# A minibinder for a FimD/PapC C-terminal domain

The starting design is a 75-residue minibinder that lays strands, loops and a helix against a FimD/PapC C-terminal domain-containing protein from Enterobacterales.

Target sequence: MPDNAEAVQSTQYATLTEGAIGYRKFNVIEGQKILATITLADNSYPPFGASVTNKSNKEVGIVSDKGFVYLAGINPLESLDVLWGDDTRCHIQLPEKIDGTMANVMLLPCK

Starting design: GRVKEIIPLPPITLDDGTVIEKSLRVRQDGPEEVVELLAAAIRGGEVIYVSRARVRSFADLRAAMFRIRDEVRAR

Co-folded model of the target and the binder:
């Protein structure tokens, strides 16, 4: 049986300070990592390459085709912005329980 | 370097049915961890394209995603 000690969040980092914003390393991003599908109000998807950012203006994902996105550095109940063409296009309200895997992709409406 | 983790990403499916499978590979290269985007395009059951690119940020990942899609479309 795996040890239930709290080794599961051992690699977290505090939120990065300004300065070397472009040097934030991918593998040290704190928070949860999920696979999700983003849908728009008309049941279409954000375009390929659309950006997902948190309210601290940190990028947490890039949309693939059919709204699929790998989100990293997100937290429960957080609000996210979805952007393309240099404009914020809609917002996502994350739920209390964030649970998205390849087998159970989380559906995230963007309003 | 030693592979530490492979994170599967959602594929890209083109209109002609070509599927581009993607993953992030984290490996140890000396004192540094290196993250790579691995991609393979499958058309008609055949691998027609492969790519390996280091990614240091979401900006790198976005650029690589666009490049891979465009290169596969051109084939």
């Amino acid at each position: 049986m795996p040890d239930n000690a709290e080794a599961v969040q051992s690699t977290q980092y505090a939120t990065l300070t300004e300065g070397a914003i472009g040097y934030r390393k991918f593998n040290v991003i704190e928070g949860q990592k999920i696979l999700a599908t983003i849908t728009l109000a008309d049941n279409s998807y954000p375009p390929f390459g659309a950006s997902v950012t948190n309210k601290s203006n940190k990028e947490v994902g890039i949309v693939s085709d059919k709204g699929f996105v790998y989100l990293a550095g997100i937290n429960p109940l957080e609000s996210l912005d979805v952007l393309w063409g240099d404009d914020t296009r809609c917002h996502i309200q994350l739920p209390e329980k964030i649970d998205g895997t390849m087998a159970n992709v989380m559906l995230l409406p963007c309003k | 370097g030693r592979v530490k983790e492979i994170i599967p990403l959602p594929p890209i499916t083109l209109d002609d049915g070509t599927v581009i499978e993607k993953s992030l590979r984290v490996r140890q290269d000396g004192p540094e961890e290196v993250v790579e985007l691995l991609a393979a395009a499958i058309r008609g059951g055949e691998v027609i394209y492969v790519s390996r690119a280091r990614v240091r940020s979401f900006a790198d990942l976005r650029a690589a995603m666009f490049r891979i899609r465009d290169e596969v479309r051109a084939r």

The binder's Ile7, Leu9 and Leu24 gather around the target's Tyr70. Its helix, bearing Phe58, Arg62, Met65, Phe66 and Arg69, covers the target's Phe48, Gly49 and Glu59 through Ser64. All structures and binding effects here, however plausible, are computed rather than measured.

## 1. Thr13Tyr/Phe58Leu

The binder's Thr13 makes a backbone hydrogen bond to the target's Asp65, while Phe58 lies against the target's Phe26, Ile29 and Glu59 through Ile62. Does Thr13Tyr/Phe58Leu hurt binding?

Yes, predicted binding suffers, and the starting design stays. No reliable pose emerges. Leucine may cover too little of the aromatic ring's patch, but either change could be responsible.

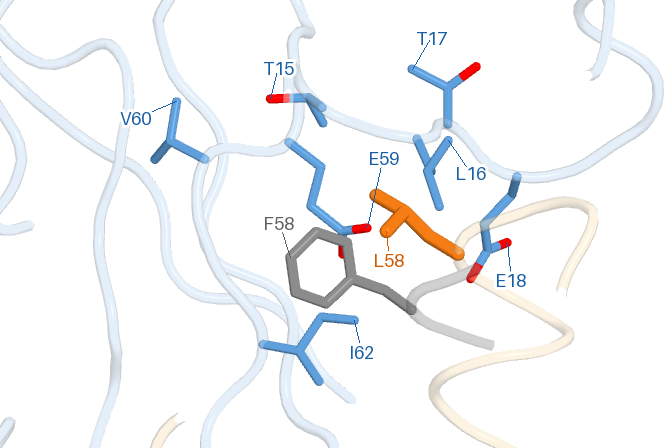
Phe58Leu near the target's Glu59, Val60 and Ile62, with the old side chain gray, the new one orange and target residues blue. Each close-up shows one of several predicted models, with close polar atoms joined by dashes; only those that persist from model to model count as bonds in the text.

## 2. Ala40Ser

Ala40, on the binder's fourth strand, has no lasting target contact. How does Ala40Ser compare with the starting design?

It probably outperforms it in predicted binding, and is carried forward. Serine makes no lasting contact either. The pose shifts and the binder's Glu33 stops packing against the target's Asn27, which does not explain the gain.

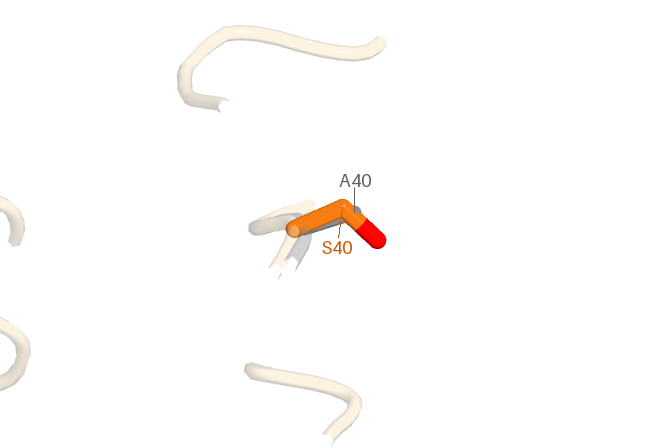
Ala40Ser, with the old binder laid onto the new pose and no target residue close enough to draw.

## 3. Val50Leu/Phe58Arg

The binder's Val50 grazes the target's Glu6, and Phe58 covers the target's Phe26 and Glu59 through Ile62. Is there a binding penalty from Val50Leu/Phe58Arg?

Yes, a penalty is predicted, and the pair is dropped. The variant has no dependable pose. A charged arginine plausibly suits this largely nonpolar patch poorly, though Val50Leu may contribute.

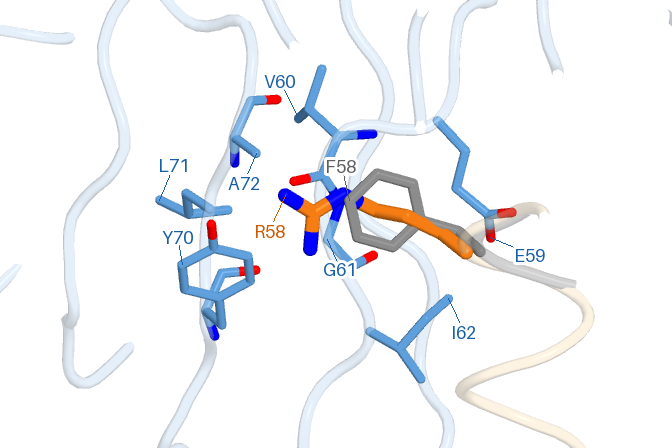
Phe58Arg laid onto the earlier pose, near the target's Glu59 through Ile62 and Tyr70.

## 4. Glu33Asp

The binder's Glu33, on the fourth strand, only brushes the target's Asn27 and Val28. Is Glu33Asp a better binder than the best design so far?

No, it is predicted to be about equal, so Glu33 stays. In a shifted pose, aspartate skims the target's Tyr13 and Asn27. Shortening a peripheral acid apparently matters little.

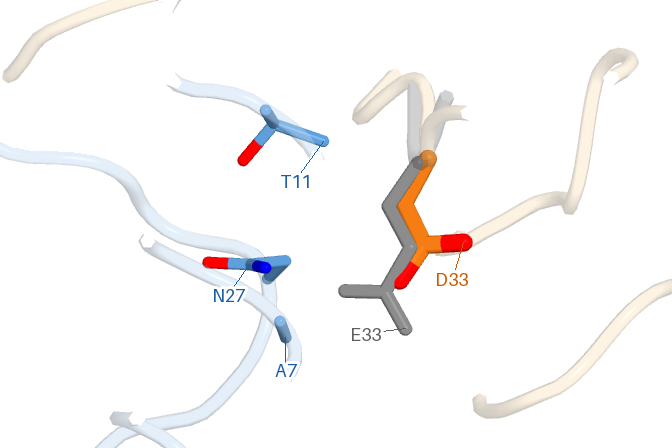
Glu33Asp near the target's Ala7, Thr11 and Asn27, with the old binder laid onto the new pose.

## 5. Arg25Glu/Ala53Ser

The binder's Arg25 has no steady partner on the target, and Ala53 lightly touches the target's Val8 through Ser10. Does Arg25Glu/Ala53Ser weaken or strengthen the association?

It greatly strengthens the modelled association, and both changes are kept. Neither new strand residue holds a target contact, but the pose shifts. The binder's Ile7, Leu24 and Val35 now meet the target's Val28, while Val35 leaves the target's Asn27. The benefit looks indirect and cannot be assigned to either change.

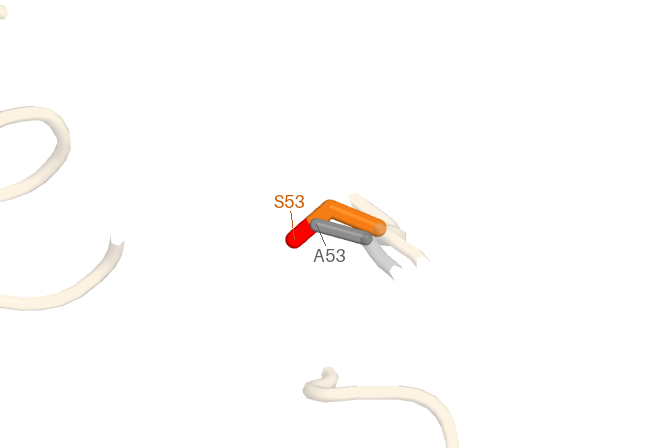
Ala53Ser, with the old binder laid onto the new pose and no target residue within drawing range.

## 6. Pro10Ala/Lys22Ile

The binder's loop residue Pro10 nestles against the target's Leu35, Phe68 and Val69, and Lys22 hydrogen-bonds to the target's Ser64. Could Pro10Ala/Lys22Ile cost the binder some grip?

Yes, the predicted grip loosens sharply, and neither change is kept. The pose moves, alanine reaches only Phe68, and isoleucine finds no stable partner. Losing proline's nonpolar ring is a plausible cause, though this pair cannot isolate it.

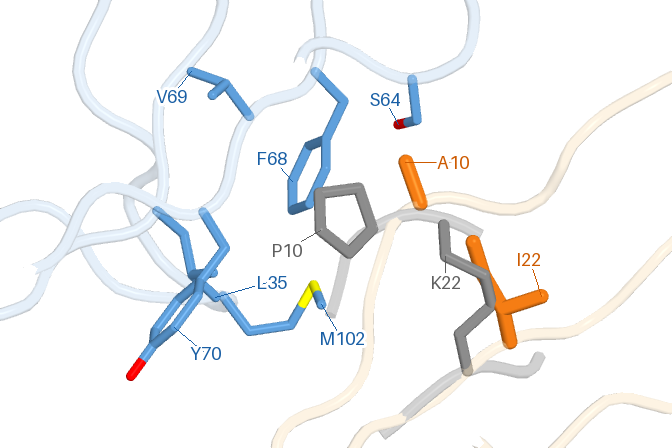
Pro10Ala/Lys22Ile near the target's Leu35, Ser64, Phe68, Val69 and Tyr70.

## 7. Pro11Asn

The binder's Pro11, in the same loop, sits at the fringe of the target's Ser64 and Asp65. Does Pro11Asn harm binding?

Yes, predicted binding suffers badly, so proline stays. Asparagine makes the same faint contacts, but the binder shifts and loses its packing on the target's Val28. Proline restricts the backbone, so it may matter by shaping the loop.

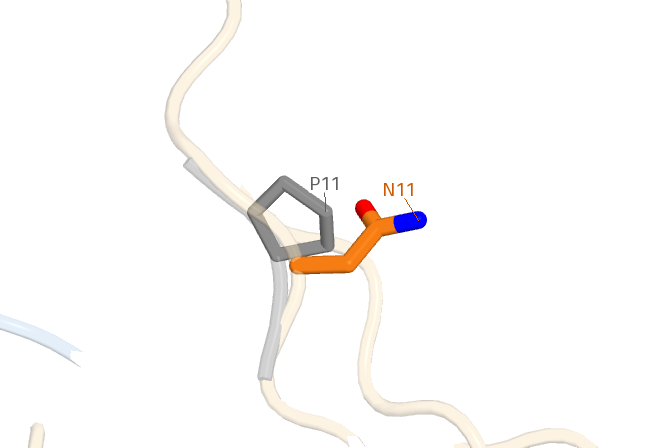
Pro11Asn, with no target residue near enough to draw.

## 8. Lys22Leu/Glu46Arg

The binder's Lys22 hydrogen-bonds to the target's Ser64, while Glu46 has no persistent target contact. How does Lys22Leu/Glu46Arg measure up to the best design so far?

It probably outperforms it by a wide margin in predicted binding, and both changes carry forward. Neither new residue steadily touches the target. The binder resettles, giving up earlier packing on the target's Val28. Its Glu5 now forms a salt bridge with the target's Arg24, while its Ile7 and Pro10 reach the target's Lys33 and Tyr70, respectively.

These new contacts may explain the gain, though neither change can claim it alone. The lysine's hydrogen bond appears dispensable, which points toward Pro10Ala as the trouble in variant 6.

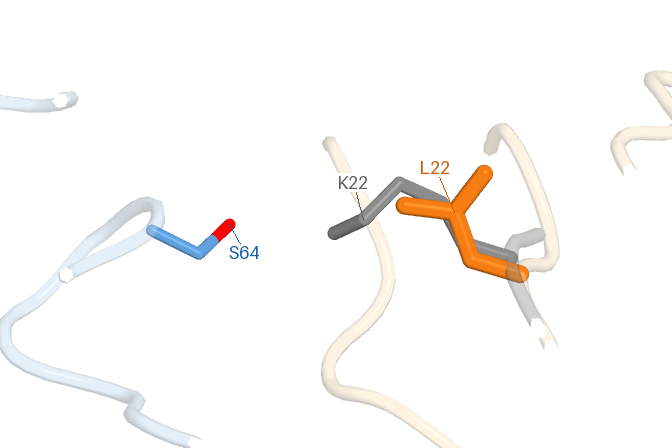
Lys22Leu beside the target's Ser64.

## 9. Leu9Phe

The binder's Leu9 rests on the target's Tyr70. Does Leu9Phe carry a binding penalty?

Yes, a large one is predicted, and leucine stays. Phenylalanine still meets Tyr70, but the pose shifts. The binder's Glu5 loses its salt bridge, and its Ile7 leaves the target's Ile29 and Lys33. The larger, rigid ring may push the neighboring strand out of place.

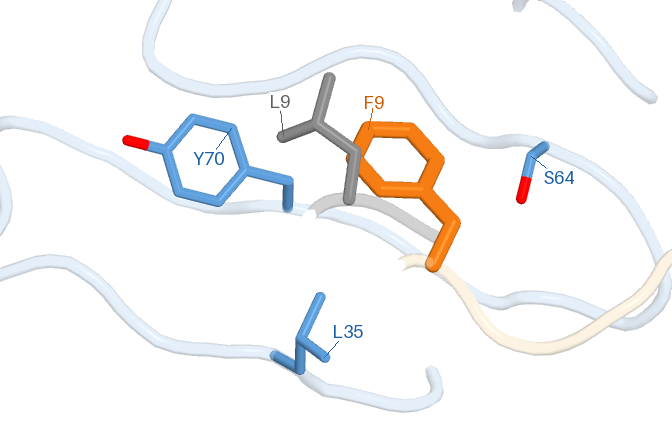
Leu9Phe near the target's Leu35, Ser64 and Tyr70.

## 10. Ala59Ser

Ala59, on the binder's helix, just grazes the target's Glu59. Would you agree that Ala59Ser makes a better binder?

No, its predicted binding is about equal, and alanine is retained. Serine makes the same glancing contact, suggesting that this edge has room for a small polar group but no use for it.

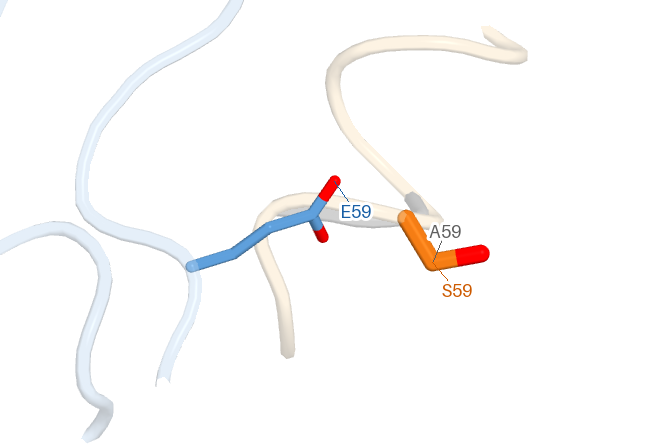
Ala59Ser beside the target's Glu59.

## 11. Arg69Ile

The binder's Arg69, farther along the helix, lies against the target's Phe48. Does Arg69Ile strengthen or weaken the association?

It weakens the computed association greatly and is discarded. Isoleucine still touches Phe48, but the binder moves, gaining contacts around the target's Phe26 while losing the Glu5 salt bridge and some Ile7 packing. Arginine's reach and flat, charged tip may suit an aromatic ring better.

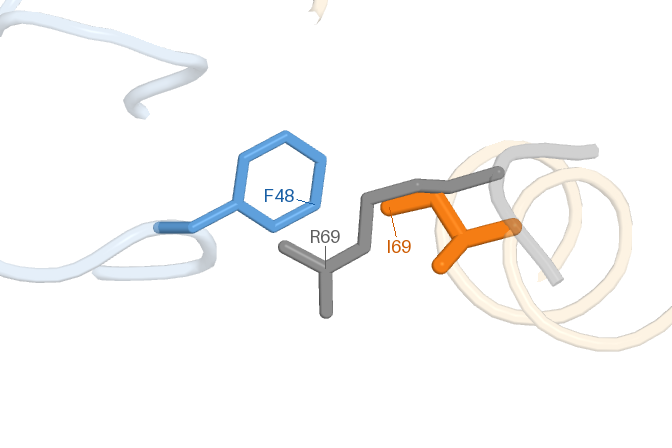
Arg69Ile beside the target's Phe48.

## 12. Phe58Asn

The binder's Phe58 now touches the target's Asn27, Val28, Glu59 through Ile62, and Tyr70. Might Phe58Asn loosen the binder's hold?

Yes, the predicted hold loosens severely, so phenylalanine stays. In a shifted pose, asparagine touches the target's Gly19, Glu59 and Ile62 and hydrogen-bonds to the backbone of Ala20 and Glu59. Those bonds apparently cannot replace broad aromatic packing. This single change supports the suspicion raised by leucine and arginine here.

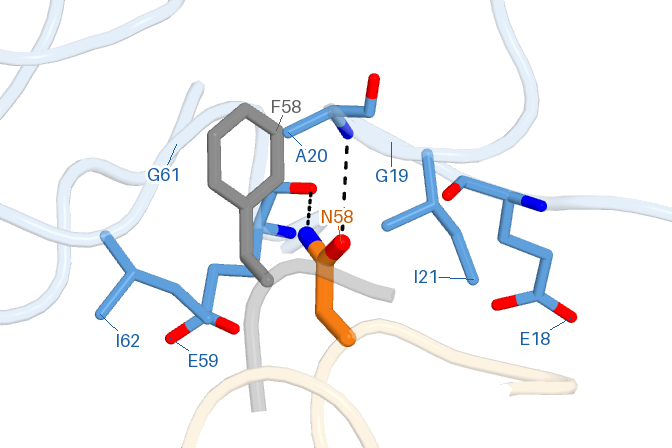
Phe58Asn near the target's Gly19, Ala20, Glu59 and Ile62.

## 13. Ile12Val/Arg69Gln

The binder's Ile12 and Arg69 both press against the target's Phe48. Does Ile12Val/Arg69Gln hurt binding?

Yes, predicted binding suffers heavily, and both changes are dropped. No trustworthy pose is found. Shortening both side chains may leave Phe48 poorly covered, but their separate effects are unknown.

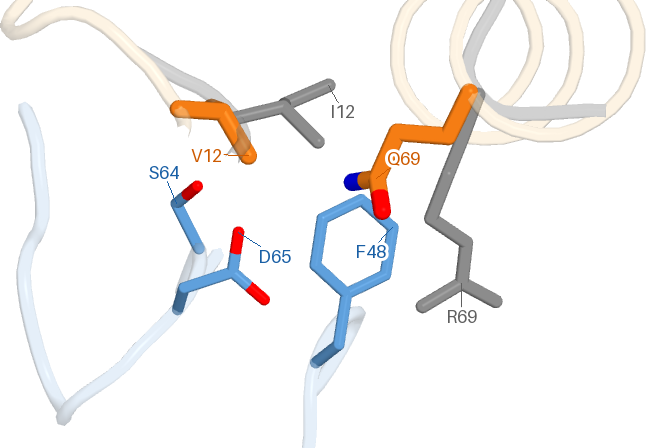
Ile12Val/Arg69Gln laid onto the earlier pose, near the target's Phe48, Ser64 and Asp65.

## 14. Ala59Asn/Arg62Val

The binder's Ala59 skims the target's Glu59. Its Arg62 forms a salt bridge with that glutamate, hydrogen-bonds to the target's Gly49 backbone and leans on the target's Ile62. How does Ala59Asn/Arg62Val compare with the best design so far?

It probably falls far short in predicted binding and is set aside. Its pose is uncertain. Valine can supply neither of arginine's polar interactions, making it the likelier cause, although asparagine is not tested alone.

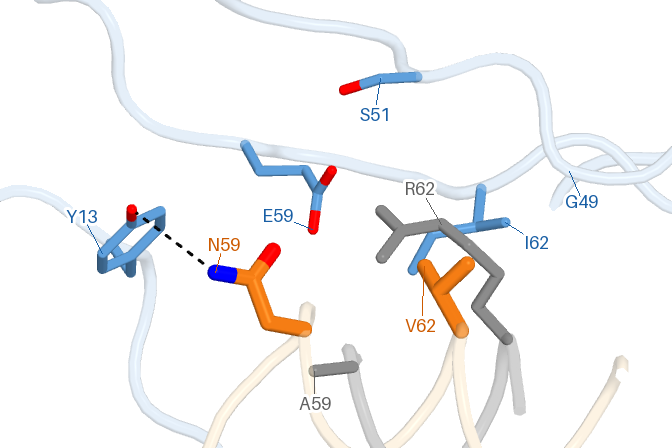
Ala59Asn/Arg62Val near the target's Gly49, Ser51, Glu59 and Ile62.

## 15. Met65Ala

The binder's Met65 reaches from the helix to the target's Phe48, Ile62 and Ser64. Is there a binding cost to Met65Ala?

Yes, the predicted cost is large, and methionine stays. Alanine retains only the Phe48 contact, and the binder's Glu5 salt bridge also disappears. Removing the long, flexible side chain probably leaves a gap in the interface.

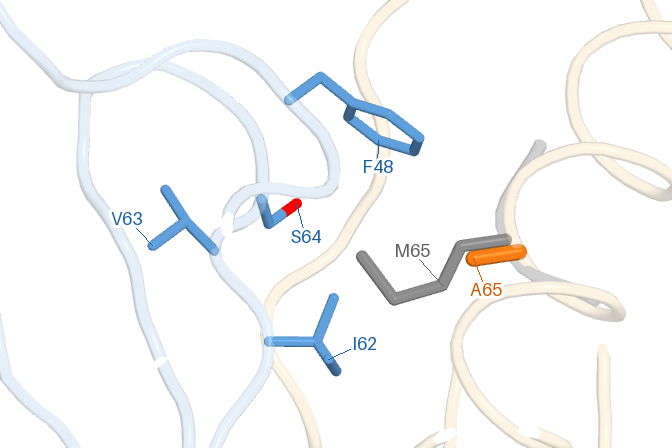
Met65Ala near the target's Phe48 and Ile62 through Ser64.

## 16. Ile12Lys/Arg62Thr

The binder's Ile12 touches the target's Phe48, and Arg62 engages the target's Gly49, Glu59 and Ile62. Is Ile12Lys/Arg62Thr an improvement on the best design so far?

No, it is predicted to bind far worse and is not kept. No convincing pose emerges. Lysine brings charge to a nonpolar contact, and threonine, like valine, lacks arginine's reach and charge. Either could account for the loss.

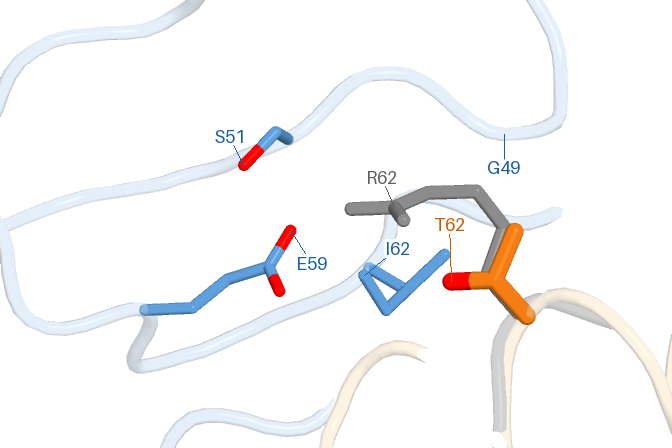
Arg62Thr laid onto the earlier pose, near the target's Gly49, Ser51, Glu59 and Ile62.

## 17. Pro11Glu/Val26Ile

The binder's Pro11 now touches the target's Phe68 and makes a backbone hydrogen bond to the target's Ser64. The binder's Val26 meets the target's Ile29. Does Pro11Glu/Val26Ile weaken or strengthen the association?

It greatly weakens the modelled association, and both changes are dropped. The pose shifts, glutamate keeps the hydrogen bond but loses Phe68, and isoleucine has no lasting contact. As with asparagine, losing proline may unsettle the loop, though Val26Ile could share the blame.

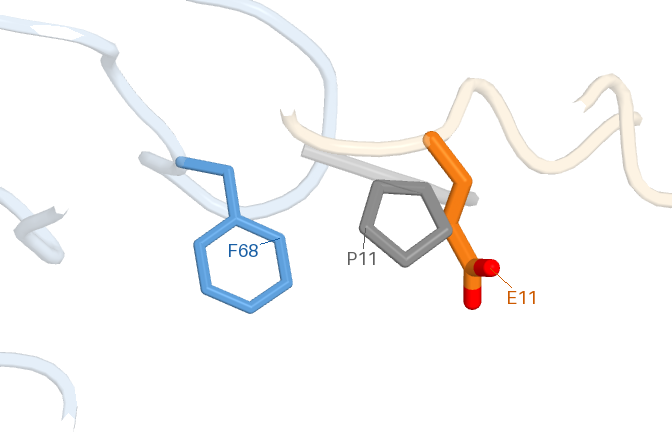
Pro11Glu beside the target's Phe68.

## What this target wants

The best design overall is variant 8, which carries Lys22Leu/Arg25Glu/Ala40Ser/Glu46Arg/Ala53Ser. It has a confidently modelled interface and is predicted to bind far better than the start.

Final design: GRVKEIIPLPPITLDDGTVIELSLEVRQDGPEEVVELLASAIRGGRVIYVSRSRVRSFADLRAAMFRIRDEVRAR

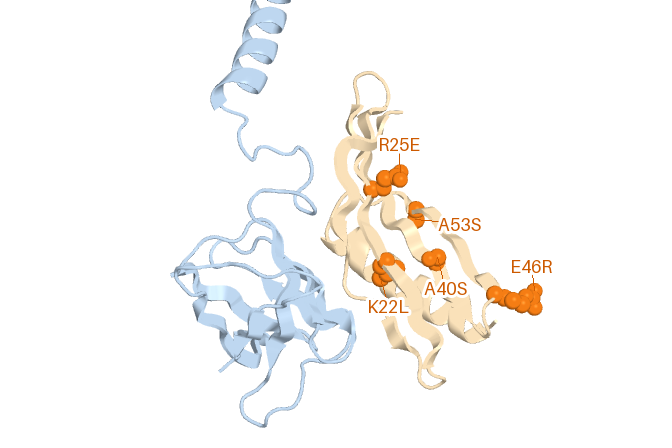
The final complex, with the target pale blue, the binder pale orange and side chains that differ from the start as orange spheres.

None of the retained changes steadily touches the target, so their benefit seems indirect.

On the binder's helix, the predictions favor aromatic Phe58 over the target's Glu59 through Ile62, long nonpolar Met65 between the target's Phe48 and Ile62, and Arg69 against Phe48. Changes made only in pairs also suggest keeping positively charged Arg62 for the target's Glu59 and Gly49 backbone, and nonpolar Ile12 for Phe48.

In the binder's loop, they favor moderately sized Leu9 on the target's Tyr70, rigid Pro11 beside the target's Phe68 and, less certainly, Pro10 against the target's Leu35 and Phe68. The binder's Glu5, Ile7 and Phe66 also contribute contacts but are never varied. Its peripheral positions 33 and 59 tolerate conservative changes.

The predictions argue against shortening the helix's contact residues, putting polar side chains at binder position 58, enlarging Leu9 or replacing the loop's prolines.